# Substitutions in a nanobody against the toxin HicA

Target, the bacterial toxin HicA: MNIDGLKNPKNVKFEDLLKICIHYFGKPRITGSHHIFKTPWKGDPRINIQKDGKMAKPYQVKMVLRALEKLEEKHGS

Starting nanobody (VHH): QLQLVESGGGLVQAGGSMRLSCAASRNIDPLLIGWHRQAPGKQRELVAKILIVGTKYADSVKGRFTISRDNTKNTVYLQMNSLKVEDTAVYYCAAFDAIEAETYWGQGTQVTVSS

Co-folded model of the target and the binder:
């Protein structure tokens, strides 16, 4: 699982982003095109991802990266 | 639920090496795992943790300690080289499971470095 690719948000495939989110945050709730993930904190960053063709939306990739950074900072041992 | 059991601690002379193990009761791959330590009369401090990208070490142990994991054994290791008397502490394994929003601690293993 390669997280470094998320630092280039315009070049992230949706399926790769989906796998990363499932790995750390579990199964999403699907509402329309949205794949919504529960986080262990209240508020931002929230994890909501959608396809843009085969790619993920860059803004949502940035939000996922922020969530992973928060996870490491607050709860990583 | 997750159980963490540390092992490998004991008495070692300064300059020596020791490897700690943290055995988990289930798959550690999605867990955020690291090592902390607490010396007598001091607050518990981070020693090393496995990040999503890379690893992080306390400045006092950089270059001497290495954290690693073996997912097939559900085990995280702390290789401690060039040990100093100030490394004497109880070493704790800790894991965070983001899905359950739960933090788990082991009971600790004593490391004593004699001069």
């Amino acid at each position: 699982m390669n997280i470094d690719g998320l630092k280039n948000p315009k070049n992230v495939k949706f399926e790769d982003l989906l796998k990363i989110c499932i790995h750390y945050f579990g199964k999403p709730r699907i509402t329309g095109s949205h794949h919504i993930f529960k986080t262990p904190w209240k508020g931002d960053p929230r994890i909501n991802i959608q396809k843009d063709g085969k790619m993920a939306k860059p803004y949502q990739v940035k939000m996922v990266l922020r969530a992973l950074e928060k996870l490491e900072e607050k709860h990583g041992s | 639920q997750l159980q963490l059991v540390e092992s490998g601690g004991g008495l070692v002379q300064a300059g020596g090496s020791m490897r700690l193990s943290c055995a988990a009761s289930r798959n550690i791959d999605p867990l955020l795992i690291g090592w902390h330590r607490q010396a007598p009369g001091k607050q518990r401090e981070l020693v090393a943790k496995i990040l999503i990208v890379g690893t992080k070490y306390a400045d006092s142990v950089k270059g001497r300690f290495t954290i690693s994991r073996d997912n097939t054994k559900n085990t995280v290791y702390l290789q401690m080289n060039s040990l100093k008397v100030e490394d004497t502490a109880v070493y704790y394994c800790a894991a965070f499971d983001a899905i359950e929003a739960e933090t788990y601690w082991g009971q600790g293993t004593q490391v004593t470095v004699s001069s």

Residues are numbered sequentially along each chain, not by an antibody scheme. All structures and binding effects described here were predicted by computer, and none was measured in a laboratory.

The site on HicA combined helical residues, including H23, Y24, F25, L68, L71 and E72, with the loop residues I3, G26 and P40 and the tail from H75 to S77. All three of the nanobody's binding loops, or CDRs, reached it. In CDR1, D29 met target H23, and L32 lay against target L71 and H75. In CDR2, K49, L51, I52 and V53 gathered around target E72. In CDR3, F96, A98 and A101 surrounded target P40, while I99 touched target F25 and G26.

Each round was built on and compared with the current lead, the best design up to that point.

## Round 1: I33Y and A98V

With I33Y and A98V, predicted binding was weaker than for the starting design, which remained the lead. Nanobody I33 had made no steady contact, whereas A98 had rested against target P40 and L71. A branched valine might crowd that spot, but the variant could not be placed reliably, and the tyrosine could equally have been responsible.

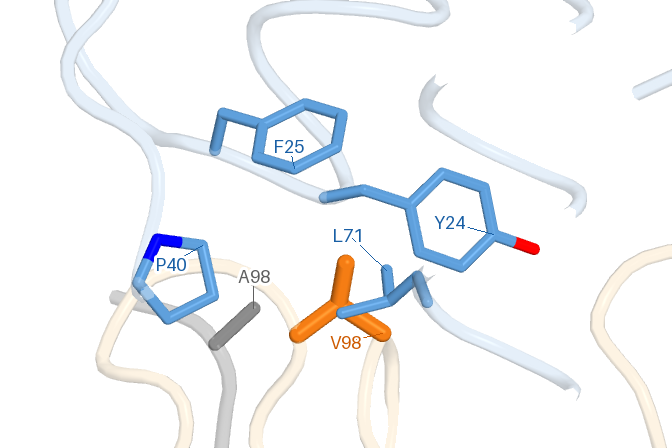
A98V overlaid on the earlier pose near target Y24, F25, P40 and L71, with the old side chain gray, the new one orange and target residues blue. Throughout, dashed lines are the polar contacts of just the one model drawn; the discussion ignores those that don't recur across predictions.

## Round 2: L51N and I52L

Pairing L51N with I52L gave a predicted loss, and neither was kept. Nanobody L51 had leaned on target E72, and I52 had nestled among target I3, Y24, L68 and E72. The new contacts were uncertain. A polar side chain at 51, altered branching at 52, or both may have disturbed this largely hydrophobic fit.

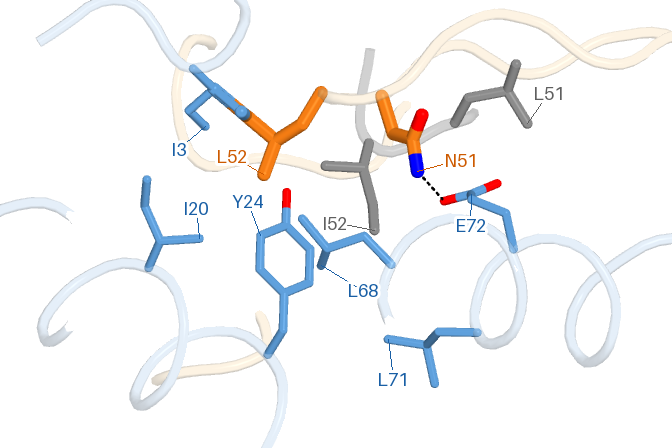
I52L and L51N with target I3, I20, Y24, L68, L71 and E72.

## Round 3: L32S

The L32S variant was predicted to bind more weakly and was set aside. The nanobody's leucine had covered target L71 and H75. No dependable arrangement emerged for the variant, but serine is short and polar, so it probably could not replace that nonpolar packing.

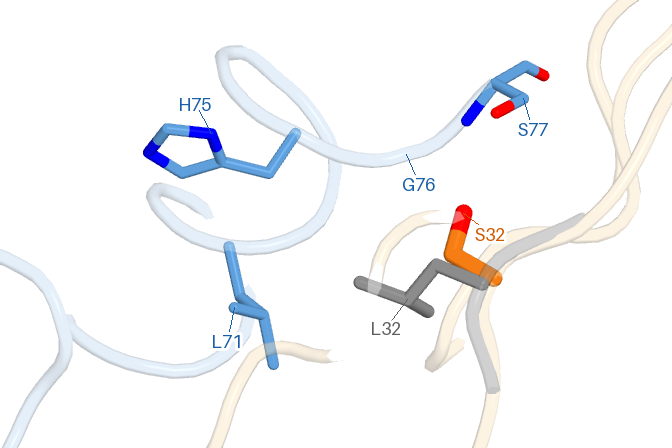
L32S overlaid on the earlier pose beside target L71, H75, G76 and S77.

## Round 4: I99A

I99A brought a predicted gain and became part of the current lead. Isoleucine in this CDR3 position had touched target F25 and G26. Alanine kept the F25 contact, gave up G26 and formed a backbone-to-backbone hydrogen bond with target Y24. The smaller side chain may have let the two main chains approach, which is one way that removing atoms can improve a fit.

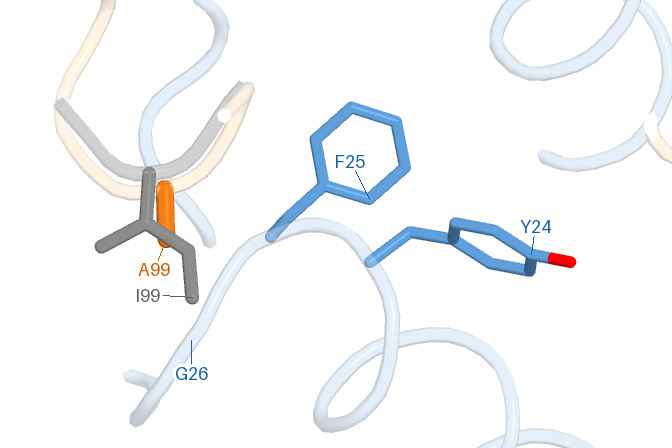
I99A beside target Y24, F25 and G26.

## Round 5: P30T, G34Y and A98G

Together, P30T, G34Y and A98G made predicted binding far weaker, and all were discarded. In the current lead, P30 met target H23, G34 grazed target S77, and A98 sat against target F25 and L71. The variant had no reliable placement. Added bulk at 34 or the missing methyl group at 98 could have contributed, but the effects could not be separated.

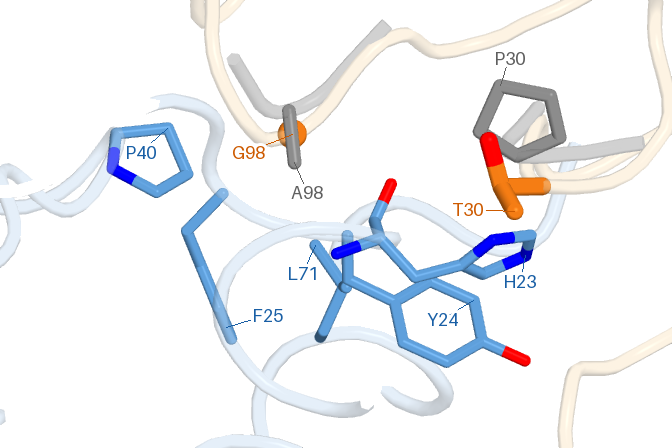
P30T and A98G overlaid on the earlier pose with target H23, Y24, F25, P40 and L71.

## Round 6: P30A, G34S and L51I

The predicted effect of P30A, G34S and L51I was negative, so the current lead stood. Locally, little changed: A30 still met target H23, S34 skimmed the target's tail, and I51 still touched target E72. Elsewhere, nanobody I33 and I50 gained backbone hydrogen bonds to target H75, while nanobody D29, K49 and F96 lost packing against target H23, G76 and H75, respectively. The new bonds may not have made up for that lost packing.

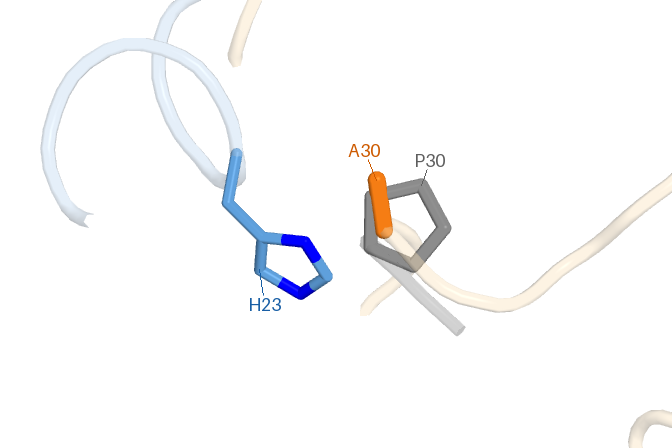
P30A next to target H23.

## Round 7: L32N, K49F and I52N

Combining L32N, K49F and I52N produced a large predicted loss, and the set was dropped. The asparagines put polar amides where nanobody L32 and I52 had met hydrophobic parts of the target. Phenylalanine also lacks the amino group with which K49 could bond to the backbone of target E72 and G76. These were plausible causes only, since the variant's position on HicA was unresolved.

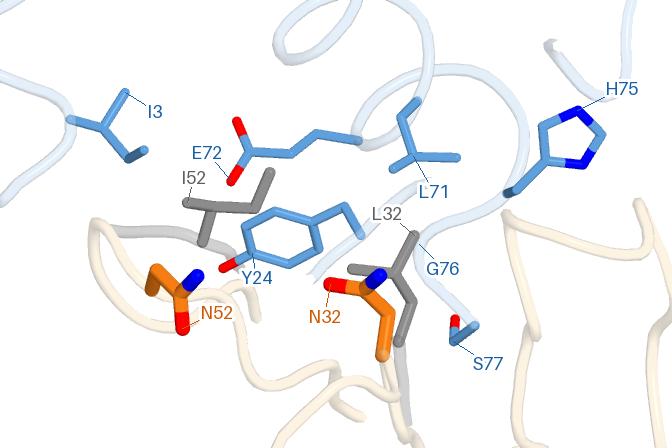
I52N and L32N overlaid on the earlier pose among target I3, Y24, L71, E72 and H75 to S77.

## Round 8: P30R

The P30R variant was predicted to bind more tightly and became the current lead. Arginine lay against target H23, as proline had. Meanwhile, nanobody D29 stopped packing against that histidine, and V53 lost its backbone hydrogen bond to target E72. These contacts did not explain the gain, though a long arginine side chain may suit the histidine ring.

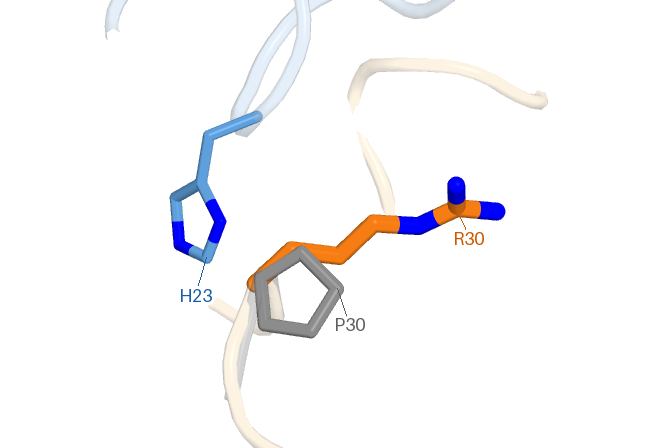
P30R next to target H23.

## Round 9: K49S

After K49S, predicted binding was weaker, so lysine stayed. It had hydrogen-bonded to the backbone of target E72 and lain along target G76 and S77. Serine bonded to the G76 backbone instead, and nanobody V53 regained its bond to target E72. Lysine's reach and packing, and perhaps its charge, seemed to be worth more than these replacements.

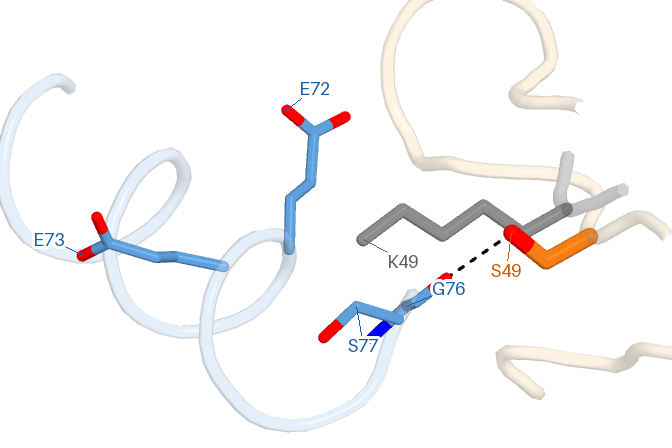
K49S with target E72, E73, G76 and S77.

## Round 10: K49H and I52L

K49H with I52L had a strongly negative predicted effect and was not carried forward. The variant's contacts could not be assigned with confidence. Histidine may have lacked the reach of nanobody K49 toward the target E72 backbone, and leucine may have fitted differently among target I3, Y24 and L68. As in round 2, I52L had a partner, so its own effect remained unknown.

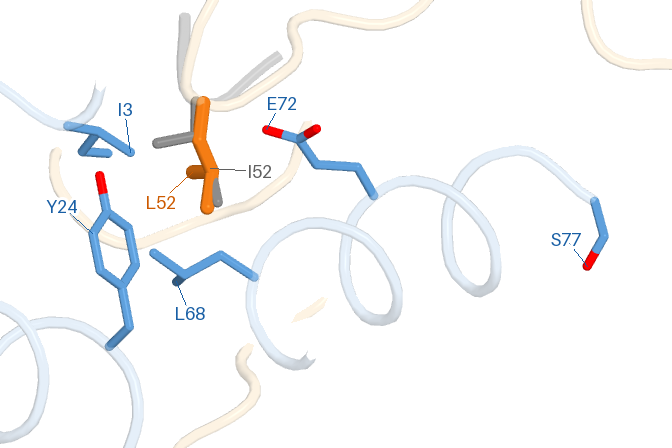
I52L with target I3, Y24, L68, E72 and S77.

## Round 11: F96Y

F96Y resulted in a predicted loss, leaving the current lead unchanged. Either ring at this CDR3 position contacted target P40, L71 and H75, so the contacts offered no explanation. One possibility is that tyrosine's hydroxyl was costly to accommodate in a mostly nonpolar spot without a hydrogen-bond partner.

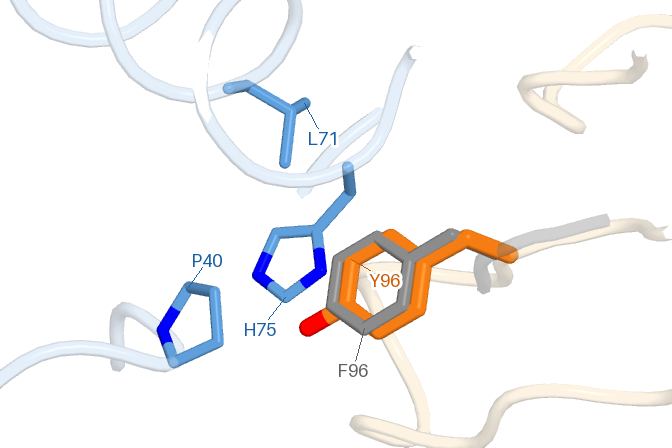
F96Y against target P40, L71 and H75.

## Round 12: I50L and I52M

With I50L and I52M, predicted binding was stronger, and both entered the current lead. Nanobody position 50 made no steady target contact before or after. M52 preserved isoleucine's contacts with target I3, Y24, L68 and E72, including the backbone hydrogen bond, and also reached target L71. Flexible methionine may have filled the patch more fully, although an indirect contribution from L50 could not be excluded.

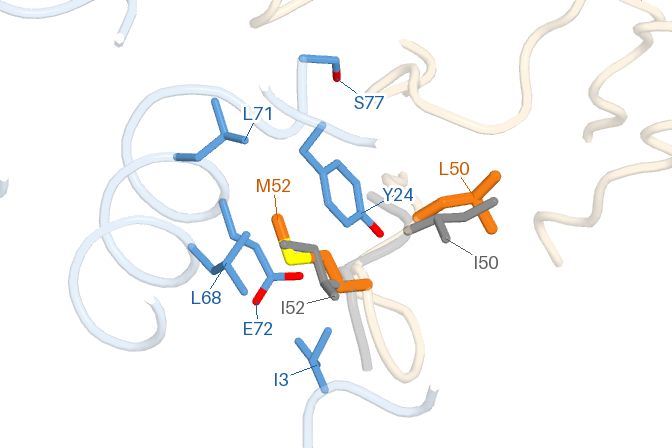
I52M and I50L with target I3, Y24, L68, L71, E72 and S77.

## Round 13: G34E

The nanobody carrying G34E was predicted to bind more weakly, so glycine was retained. Glycine had only brushed target G76 and S77, whereas glutamate pressed against target H75 and G76. Closer contact need not help: a sizeable, negatively charged side chain may have crowded the tail or lost access to water there.

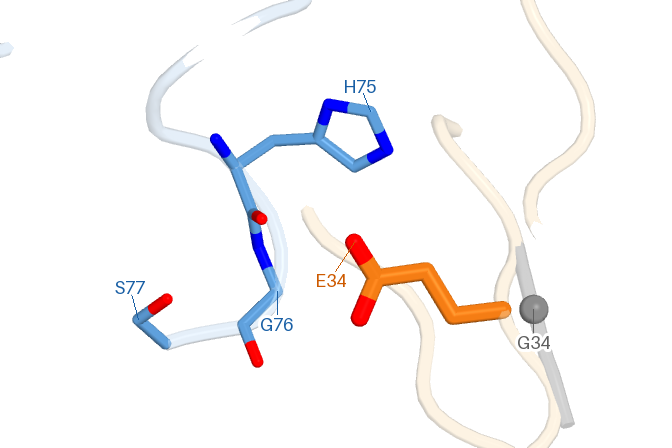
G34E beside target H75, G76 and S77.

## Round 14: V53Y and F96T

V53Y and F96T together led to much weaker predicted binding and were rejected. Nanobody V53 had touched target I3, and F96 had spanned target P40, L71 and H75. Threonine probably could not cover the same surface as the ring, but with two substitutions and no trustworthy model of the complex, the cause stayed open.

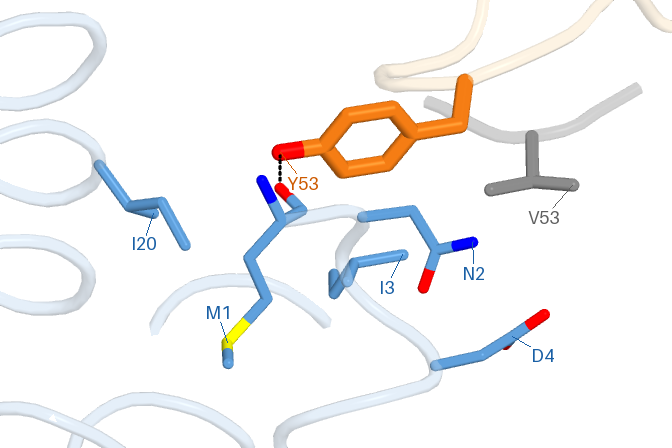
V53Y near target M1, N2, I3, D4 and I20.

## Round 15: I33L, M52I and V53R

The combination of I33L, M52I and V53R had a positive predicted effect and became the current lead. Nanobody L33, like isoleucine, only grazed the target's tail. Restoring I52 gave up target L71 but preserved that position's other contacts. R53 kept valine's contact with target I3 and recovered the backbone hydrogen bond to target E72, despite lying near the positive charge of target K7. That bond may have helped, but no single substitution could be credited.

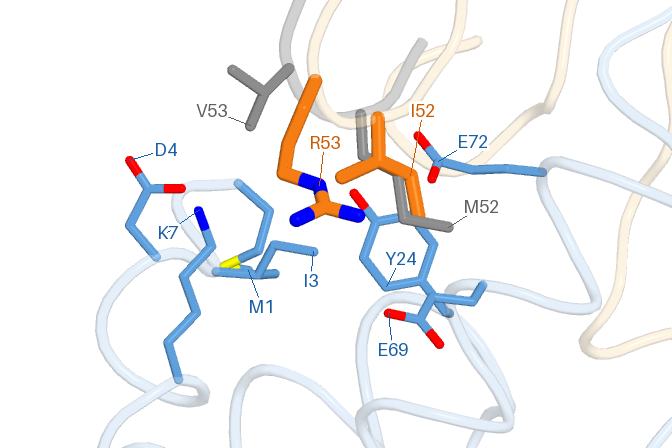
M52I and V53R with target M1, I3, D4, K7, Y24, E69 and E72.

## Round 16: G34A

G34A left predicted binding about the same and was not adopted. Alanine lightly touched target H75 and G76, much as glycine had touched G76 and S77. Alongside round 13, this suggested that nanobody position 34 could accommodate a methyl group more easily than a longer, charged side chain.

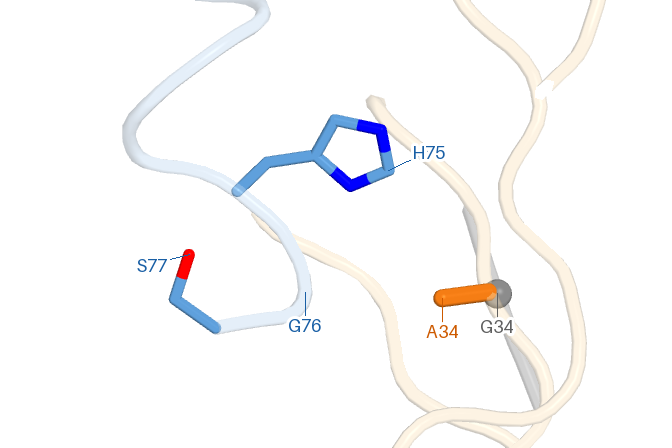
G34A beside target H75, G76 and S77.

## Round 17: L33V and F96Y

For L33V with F96Y, the outcome was a predicted loss, and the current lead was kept. Nanobody V33 lost leucine's faint contact with the target's tail, and Y96 met target P40 and L71 but not H75. This agreed with the result for F96Y alone, though valine may have played a part.

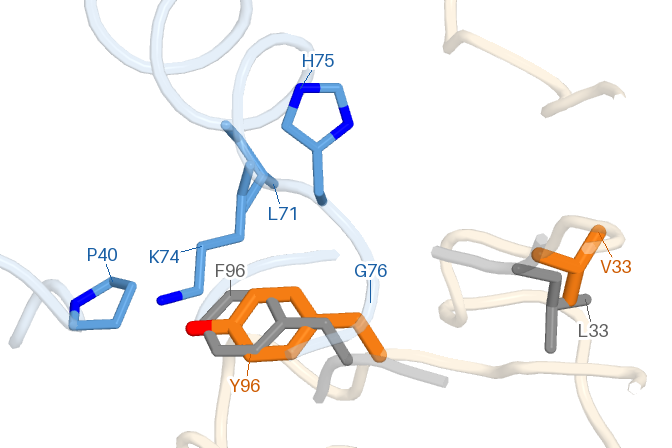
F96Y and L33V with target P40, L71, K74, H75 and G76.

## Round 18: I52Y

I52Y weakened predicted binding, so isoleucine remained. Tyrosine kept the existing contacts and added target L71, as methionine had, but nanobody R53 lost its backbone hydrogen bond to target E72. The rigid ring may have displaced the neighboring backbone. Reaching L71 was evidently not enough by itself.

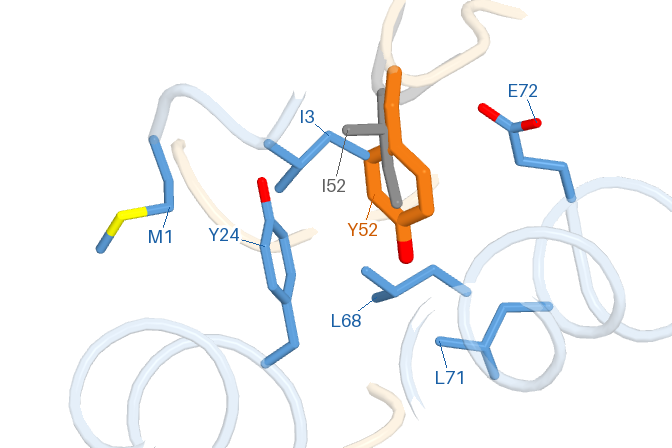
I52Y among target M1, I3, Y24, L68, L71 and E72.

## The final lead: P30R, I33L, I50L, V53R and I99A

The best design was the one from round 15, predicted to bind far more tightly than the start. It carried P30R, I33L, I50L, V53R and I99A, with position 52 back at isoleucine, and its interface was modelled with confidence.

Final nanobody: QLQLVESGGGLVQAGGSMRLSCAASRNIDRLLLGWHRQAPGKQRELVAKLLIRGTKYADSVKGRFTISRDNTKNTVYLQMNSLKVEDTAVYYCAAFDAAEAETYWGQGTQVTVSS

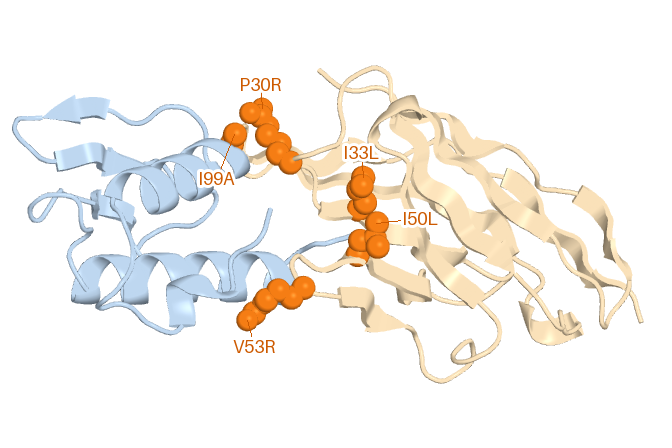
The whole final complex, with HicA pale blue, the nanobody pale orange and the side chains that differ from the start as orange spheres.

## What HicA wants from a binder

The predictions favored nonpolar side chains at the heart of the interface: leucine at nanobody position 32 against target L71 and H75, phenylalanine at 96 across target P40, L71 and H75, and isoleucine or methionine at 52 among target I3, Y24 and L68. Small residues suited the nearby stretch of CDR3, where A98 packed against the target and A99 bonded to the backbone of target Y24.

Around this core, the models favored long, basic side chains. Lysine at 49 reached the backbone of target E72, and arginine at 30 lay against target H23. Arginine at 53 joined I52 in making backbone hydrogen bonds to target E72, although it was tested only in combination, as were the leucines at 33 and 50.

The predictions argued against serine at nanobody positions 32 and 49, tyrosine at 52 and 96, and glutamate at 34, where glycine or alanine fitted better. The largest predicted losses all came from changing several interface positions at once, each time with a marked shift in side-chain size or polarity. Overall, the models favored keeping the hydrophobic packing and backbone hydrogen bonds intact over simply adding contact.